Editing a minibinder against bacterial thiol peroxidase

A phenylalanine set in a helix, with a leucine, a proline and an alanine for neighbours, marked one end of the binding site on the target, a bacterial thiol peroxidase. Every structure and outcome described here was computed, and none came from an assay.

Target sequence: MAAITFKGKPVTTGGSLPKPGTKAPEFRLVDKDLADRHLSDWKGKVKIINIVPSLDTSVCALSAKRFDAEILKEPEIVVLTVSCDLPFAQDRFCKTEGVSNIIALSQMRDKDFGRDYGAEITDGPLEGLLSRAVVVADRDGTVVYTQQVPEIGYEPDYEAALAAARKALAR

Starting binder sequence: GEEEREKIERLLDEMAELEGRQSALLLALFDGEDPEDVPEFDGYTVRELVERYQESFPEFERAVEALAQ

Here is the predicted structure of the unmutated complex.
Amino acid sequence: MAAITFKGKPVTTGGSLPKPGTKAPEFRLVDKDLADRHLSDWKGKVKIINIVPSLDTSVCALSAKRFDAEILKEPEIVVLTVSCDLPFAQDRFCKTEGVSNIIALSQMRDKDFGRDYGAEITDGPLEGLLSRAVVVADRDGTVVYTQQVPEIGYEPDYEAALAAARKALAR
Amino acid sequence: GEEEREKIERLLDEMAELEGRQSALLLALFDGEDPEDVPEFDGYTVRELVERYQESFPEFERAVEALAQ
Repeated sequence: MAAITFKGKPVTTGGSLPKPGTKAPEFRLVDKDLADRHLSDWKGKVKIINIVPSLDTSVCALSAKRFDAEILKEPEIVVLTVSCDLPFAQDRFCKTEGVSNIIALSQMRDKDFGRDYGAEITDGPLEGLLSRAVVVADRDGTVVYTQQVPEIGYEPDYEAALAAARKALAR
Repeated sequence: GEEEREKIERLLDEMAELEGRQSALLLALFDGEDPEDVPEFDGYTVRELVERYQESFPEFERAVEALAQ
């Protein structure tokens, strides 16, 4: 359980992010084509799992666009942006904002991702959505970096996440 | 058939409407100065809106599956 804030007011999550050195939990999420996707679909690539409350907010939009730009020439890094938005909304966001390099994934079928990654917001006005967090997993799915963003309205530390991802590529 | 197509259209419209309400609520929460000033939107919390449009998805999938048969 993480203690975080939204606009300075206390908010809690249902658990903690996967610890560095452990295997990132497998998931079942939905892409823009309504296909089920799993973490193992990207075995062999370094994965930045960008967890956001909703792409319909400016900070979440900025994080998706920033990661999209940063991986433009990084074919061995994939950014998976996960939210509770419907796949239709995620696809519309990507098309409208010209975001084409990241992969939007929806937690629409169940709540397992939020539970297993300890990211579900469990109180306050954003209850039921995912918190803002980043999990970086290496080619084999081992977690090498995490950030629980302590204030939901803040952007993640892009430099630290990208540095961890690039370090994992060198292995 | 036609019944499944009409059901699919209705479910898509319902999910889009509820998603639009959630988007408006989230913008108000994130853009407002005090989240306690935006407790609900049209009588629903964020969680309730998400749950409602997610409840429609299995029914949508069943309708699509039935149409394909």

The binder, 69 residues long, laid two helices and their connecting loop against the target, reaching from that phenylalanine, Phe88, to Phe6 and Lys7. Each mutant was made from the baseline, the best design up to that point, and compared with it.

1. E36L changed a binder loop glutamate that only grazed the target's Lys9. It was predicted to leave an equally good binder, and was not kept. The leucine packed against Lys9, while elsewhere one hydrogen bond formed and another broke. A little extra packing at this edge apparently counted for little.

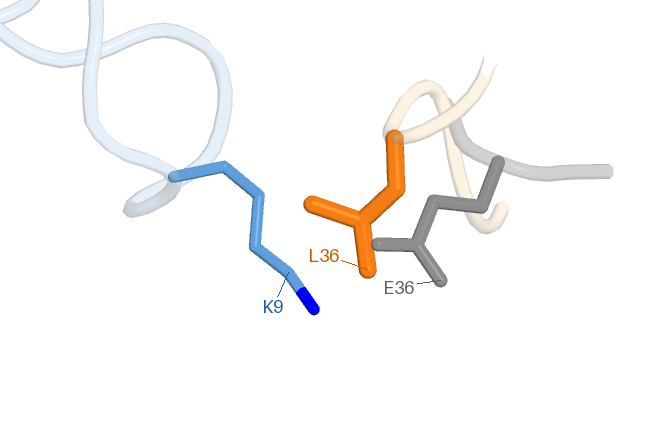
Close-up of E36L beside the target's Lys9, with the old side chain in gray, the new one in orange and target residues in blue. In every panel, a dashed line is a polar contact in that particular model; the description keeps to bonds found in a majority of the models.

2. Q54S shortened a glutamine in the binder's second helix that hydrogen-bonded to the backbone of the target's Gln107 and packed on Met108. The mutant likely ranked below the baseline as a binder and was dropped. Serine lost the hydrogen bond and hardly reached Met108, suggesting that it was too short to span the gap.

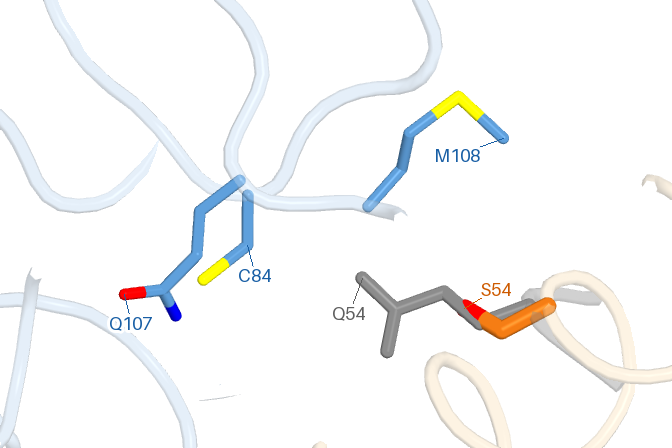
Close-up of Q54S with the target's Cys84, Gln107 and Met108.

3. F57Y added a hydroxyl to the binder's Phe57, a second-helix ring resting on the target's Leu34, Met108 and Arg109. For predicted binding, the edit was harmful, and phenylalanine stayed. Tyrosine held on to Met108 and Arg109 but lost Leu34. A polar tip probably fitted poorly in these largely greasy surroundings.

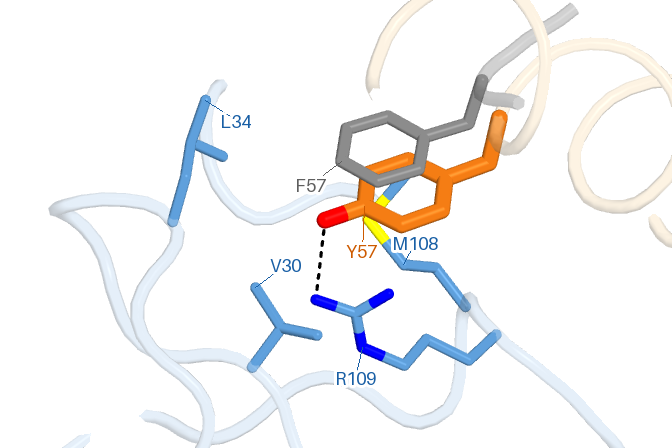
Close-up of F57Y with the target's Val30, Leu34, Met108 and Arg109.

4. F30L replaced a ring late in the binder's first helix that packed on the target's Phe6, Thr57, Leu126 and Ile152, and whose backbone hydrogen-bonded to Lys7. The edit rendered the binder less potent at binding in the prediction and was discarded. Leucine retained only Phe6 and Thr57. Though hydrophobic, it seemed too small to cover the patch.

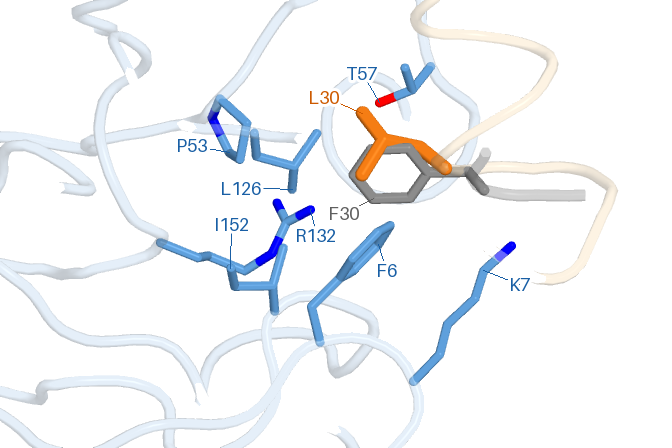
Close-up of F30L with target residues including Phe6, Lys7, Thr57, Leu126 and Ile152.

5. Q54I put a branched hydrocarbon in place of the binder's Gln54, the partner of the target's Gln107 backbone and Met108. This variant was predicted to be less able to bind and was set aside. Isoleucine packed on Met108, Asp110 and Lys111 but could not make the hydrogen bond, and the binder's Tyr53 lost its own bond to the target's Cys84 backbone. Serine and isoleucine both gave up Gln107, so glutamine's long polar reach probably mattered.

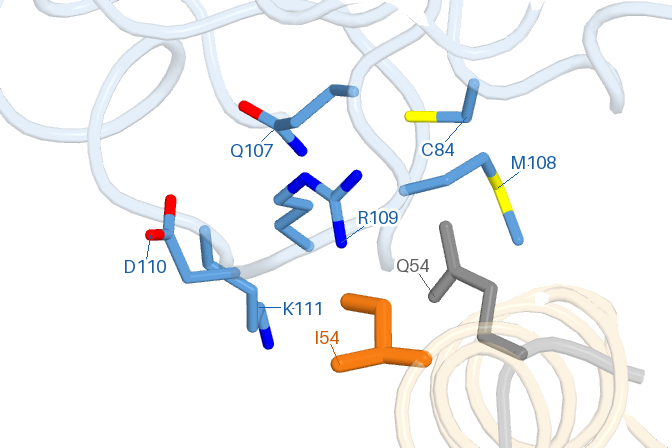
Close-up of Q54I with target residues including Gln107, Met108, Asp110 and Lys111.

6. F30R introduced a positive charge where the binder's Phe30 lay among the target's Phe6, Thr57, Leu126 and Ile152. It was predicted to leave a far weaker binder and was rejected. The complex could not be modelled with confidence, so there were no new contacts to read. Burying a charge on a mostly nonpolar patch would plausibly cost much more than shrinking the side chain had.

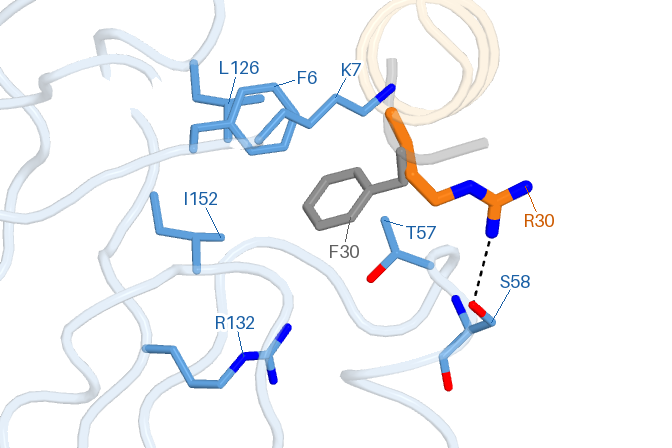
Close-up of F30R with target residues including Phe6, Thr57, Leu126 and Ile152.

7. D31E lengthened an aspartate at the end of the binder's first helix that just brushed the target's Lys7. The mutant likely ranked alongside the baseline as a binder, so the baseline stood. Glutamate skimmed Lys7 and Ser58 without forming a salt bridge, which may be why the extra length made no difference.

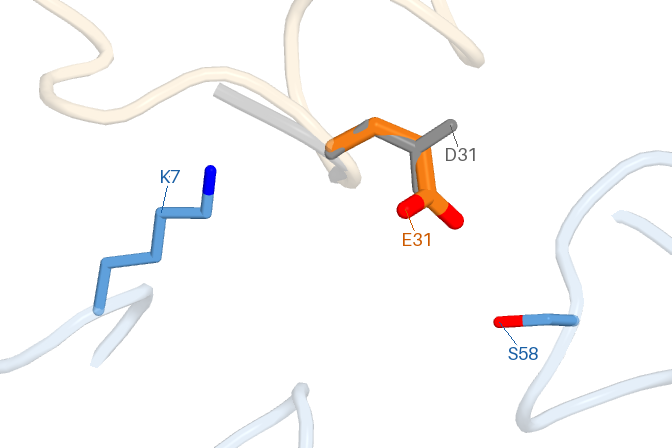
Close-up of D31E with the target's Lys7 and Ser58.

8. P58L removed a proline from the binder's second helix, where it had no steady contact with the target. For predicted binding, the edit was beneficial, and this mutant became the baseline. Leucine itself only grazed the target's Met108 and Arg109, but other binder residues gained packing: Met15 on Phe88, Tyr53 on Met108 and Phe57 on Leu86. Proline lacks the backbone NH that a helix uses for hydrogen bonding, so its removal may have let the helix settle against the target.

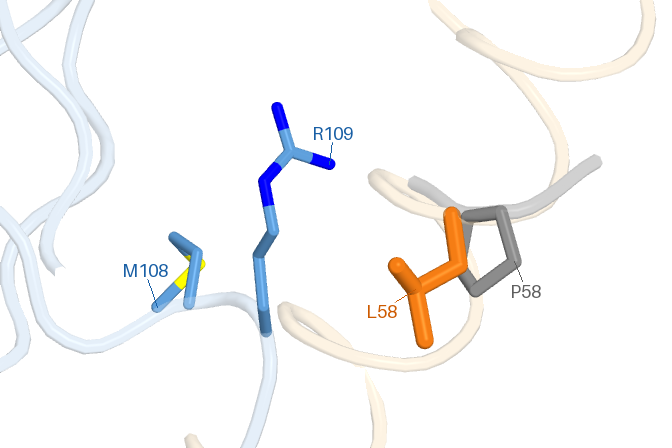
Close-up of P58L with the target's Met108 and Arg109.

9. L58M exchanged the binder's new leucine, in light contact with the target's Met108 and Arg109, for a more flexible chain. The edit was computed to render the binder less potent at binding, and leucine stayed. Methionine brushed only Arg109, and the binder's Tyr53 came off Met108. Since methionine also suits helices, being rid of proline was probably not the whole story at this position.

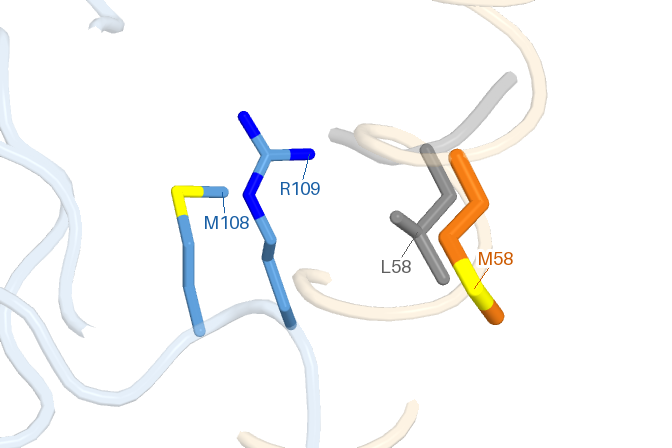
Close-up of L58M with the target's Met108 and Arg109.

10. F60Y added a hydroxyl to the binder's Phe60, a second-helix ring that packed on the target's Phe88. The variant was predicted to be better able to bind and was carried forward. Tyrosine kept the ring contact, and the binder's Glu19 gained packing on the target's Leu86. No hydrogen bond to the target appeared, so the contacts did not clearly explain the gain.

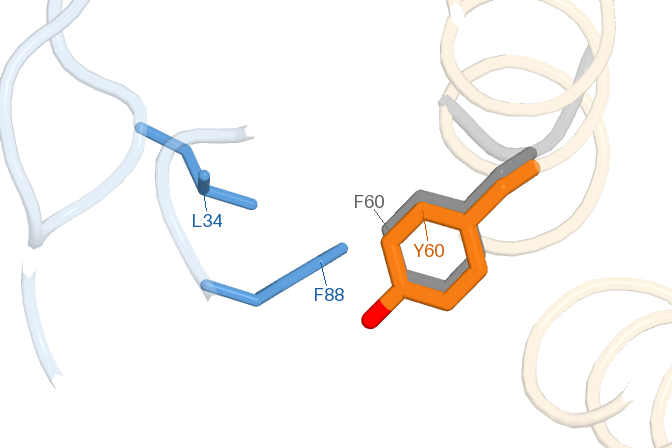
Close-up of F60Y with the target's Leu34 and Phe88.

11. L26A trimmed a leucine in the binder's first helix that, in this baseline, packed on the target's Thr57. It was expected to leave a weaker binder and was not adopted. Alanine scarcely reached Thr57, and its lone methyl group presumably left a gap that leucine had filled.

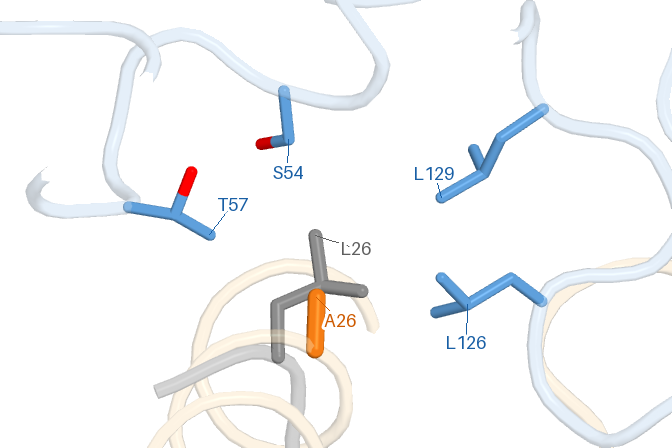
Close-up of L26A with the target's Ser54, Thr57, Leu126 and Leu129.

12. Y53M replaced a tyrosine in the binder's second helix that hydrogen-bonded to the backbone of the target's Cys84 and packed on Leu86. The mutant likely ranked above the baseline as a binder and took its place. Methionine gave up the hydrogen bond but kept Leu86, while the binder's Phe57 gained the target's Val30 and its Leu58 packed on Arg109. A slimmer, flexible side chain may have let these neighbours sit closer, outweighing the lost bond.

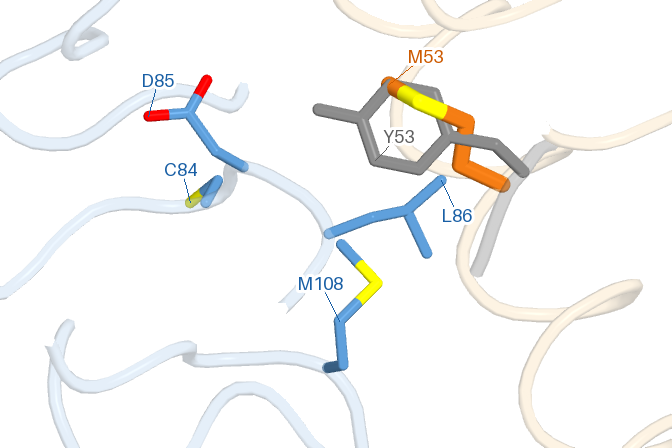
Close-up of Y53M with the target's Cys84, Asp85, Leu86 and Met108.

13. D37E lengthened a binder loop aspartate that had no lasting contact with the target. For predicted binding, the edit was inconsequential, and it was not retained. Glutamate found no partner either, as might be expected of the same charge held away from the interface.

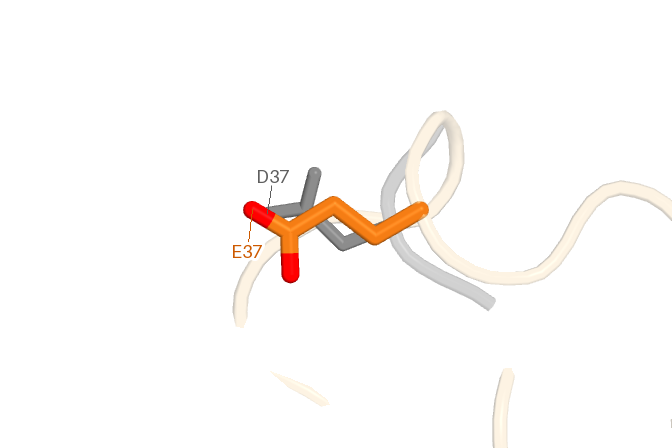
Close-up of D37E, with no target residue near enough to be drawn.

14. E51D shortened a glutamate in the binder's second helix that made no steady target contact. In the prediction, it rendered the binder neither more nor less potent at binding, and the baseline remained. Aspartate formed a salt bridge with the target's Lys111, and the binder's Met53 gained packing on Met108. Salt bridges at a rim compete with water, which could explain the lack of benefit.

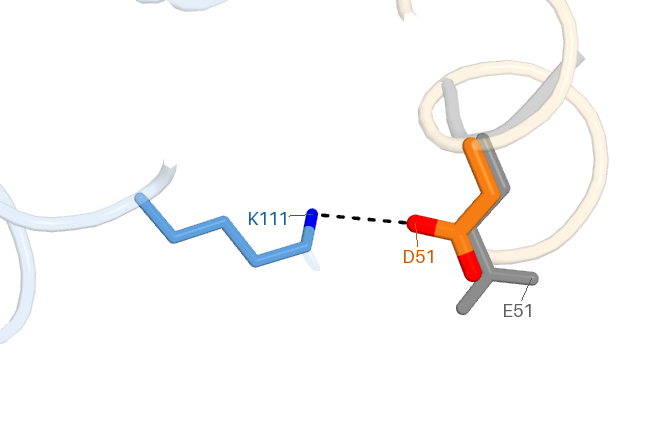
Close-up of E51D with the target's Lys111.

15. S23A took the hydroxyl off the binder's Ser23, in the first helix, which had started out hydrogen-bonded to the target's Asp56 but now only brushed it. The variant was predicted to be just as able to bind and was not kept. Alanine packed on Asp56, and the binder's Met53 again reached the target's Met108. The hydroxyl seemed dispensable in this baseline.

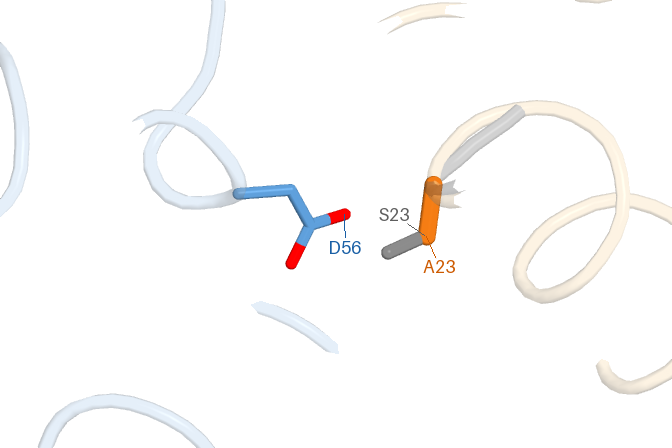
Close-up of S23A with the target's Asp56.

16. G20R placed a long, charged side chain at the binder's Gly20, a first-helix position with no steady target contact. It was computed to leave an equally good binder, so glycine stayed. Arginine made no lasting contact either and probably pointed into solvent, although the binder's Met53 once more picked up the target's Met108.

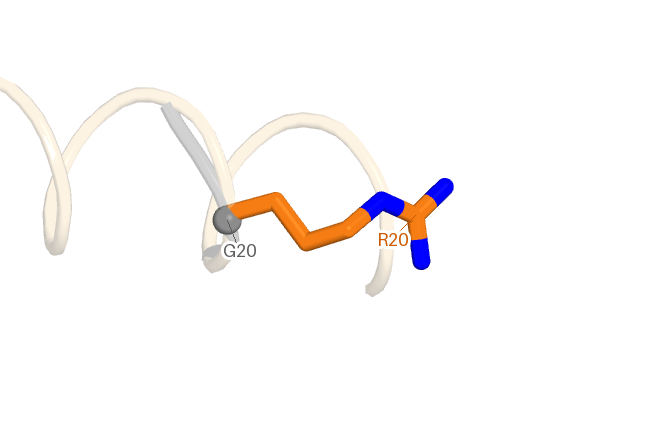
Close-up of G20R, with no target residue near enough to be drawn.

17. L58N put a polar amide in place of the binder's Leu58, which by now packed on the target's Arg109. The mutant likely ranked level with the baseline as a binder and was not carried forward. Asparagine hydrogen-bonded to the backbone of Met108 and Arg109, while the binder's Phe30 lost contact with the target's Pro53. Hydrogen bonds apparently could stand in for leucine's packing, whereas methionine had supplied neither.

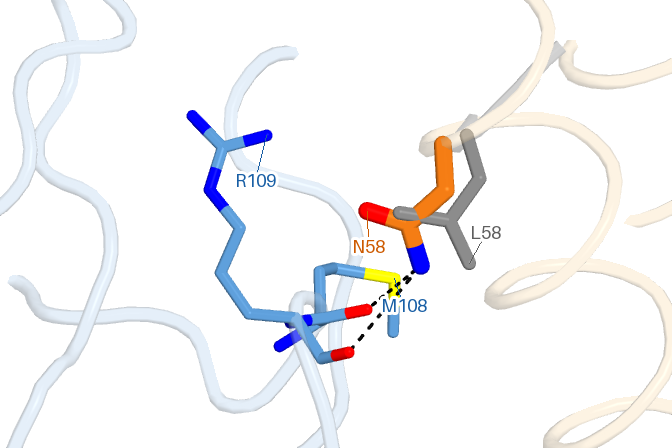
Close-up of L58N with the target's Met108 and Arg109.

18. L27K gave a positive charge to the binder's position 27, where a first-helix leucine had no consistent target contact. For predicted binding, the edit made no difference, and leucine stayed. Lysine came within grazing distance of the target's Asp56 without forming a salt bridge, so the opposite charges probably gained little from each other.

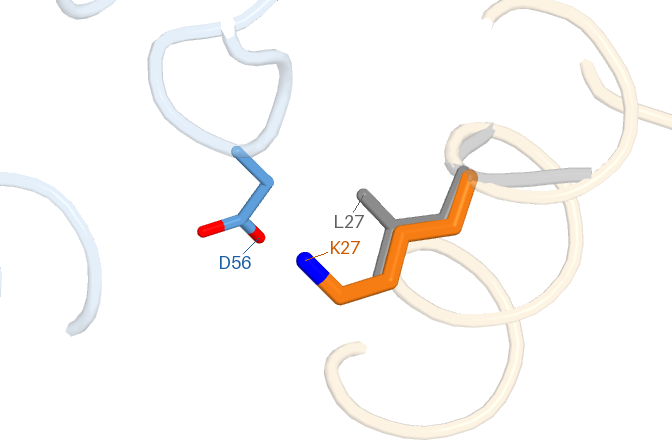
Close-up of L27K with the target's Asp56.

19. F57D substituted a short acid for the binder's Phe57, which now packed on the target's Val30, Leu34, Leu86, Pro87, Phe88, Met108 and Arg109. The edit was predicted to render the binder far less potent at binding and was rejected. Aspartate kept only Leu86 and Met108, and the binder's Val46 and Leu58 lost their packing on Leu126 and Arg109, respectively. Like the tyrosine mutant, it suggested a pocket that disfavored polar groups, here with the ring's bulk missing as well.

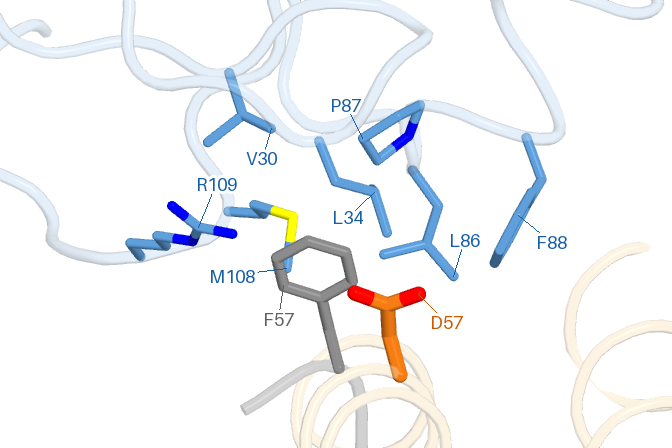
Close-up of F57D with the target's Val30, Leu34, Leu86, Pro87, Phe88, Met108 and Arg109.

The best design overall was the mutant from step 12, carrying P58L+F60Y+Y53M. It was predicted to bind far better than the starting design, and its interface was modelled with confidence.

Final binder sequence: GEEEREKIERLLDEMAELEGRQSALLLALFDGEDPEDVPEFDGYTVRELVERMQESFLEYERAVEALAQ

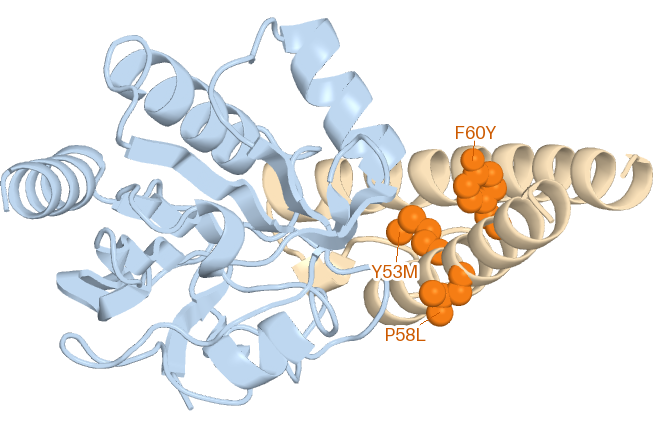
The whole final complex, with the target in pale blue, the binder in pale orange and the side chains that differ from the start as orange spheres.

For this target, the predictions favored a binder anchored by two phenylalanines: Phe30 on the patch around the target's Phe6, Thr57, Leu126 and Ile152, and Phe57 in the pocket around Leu34, Leu86, Phe88 and Met108. In support, they favored leucine's bulk at binder position 26, glutamine at 54 to reach the target's Gln107 backbone, methionine at 53 against Leu86, and tyrosine at 60 against Phe88. At binder position 58, leucine was preferred to proline or methionine, and asparagine did about as well as leucine.

Salt bridges from the binder's Glu19, Asp34, Arg47 and Glu61 to the target's Arg92, Lys9, Glu127 and Arg109, respectively, were present in both the starting and final models, but their worth was never tested. The edits tried at binder positions 20, 23, 27, 31, 36, 37 and 51 hardly moved predicted binding, even when they added a contact. Above all, the predictions argued against putting a charge at either anchor, and also against a smaller side chain at 26 or 30, a hydroxyl on the ring at 57, and loss of the hydrogen bond from 54.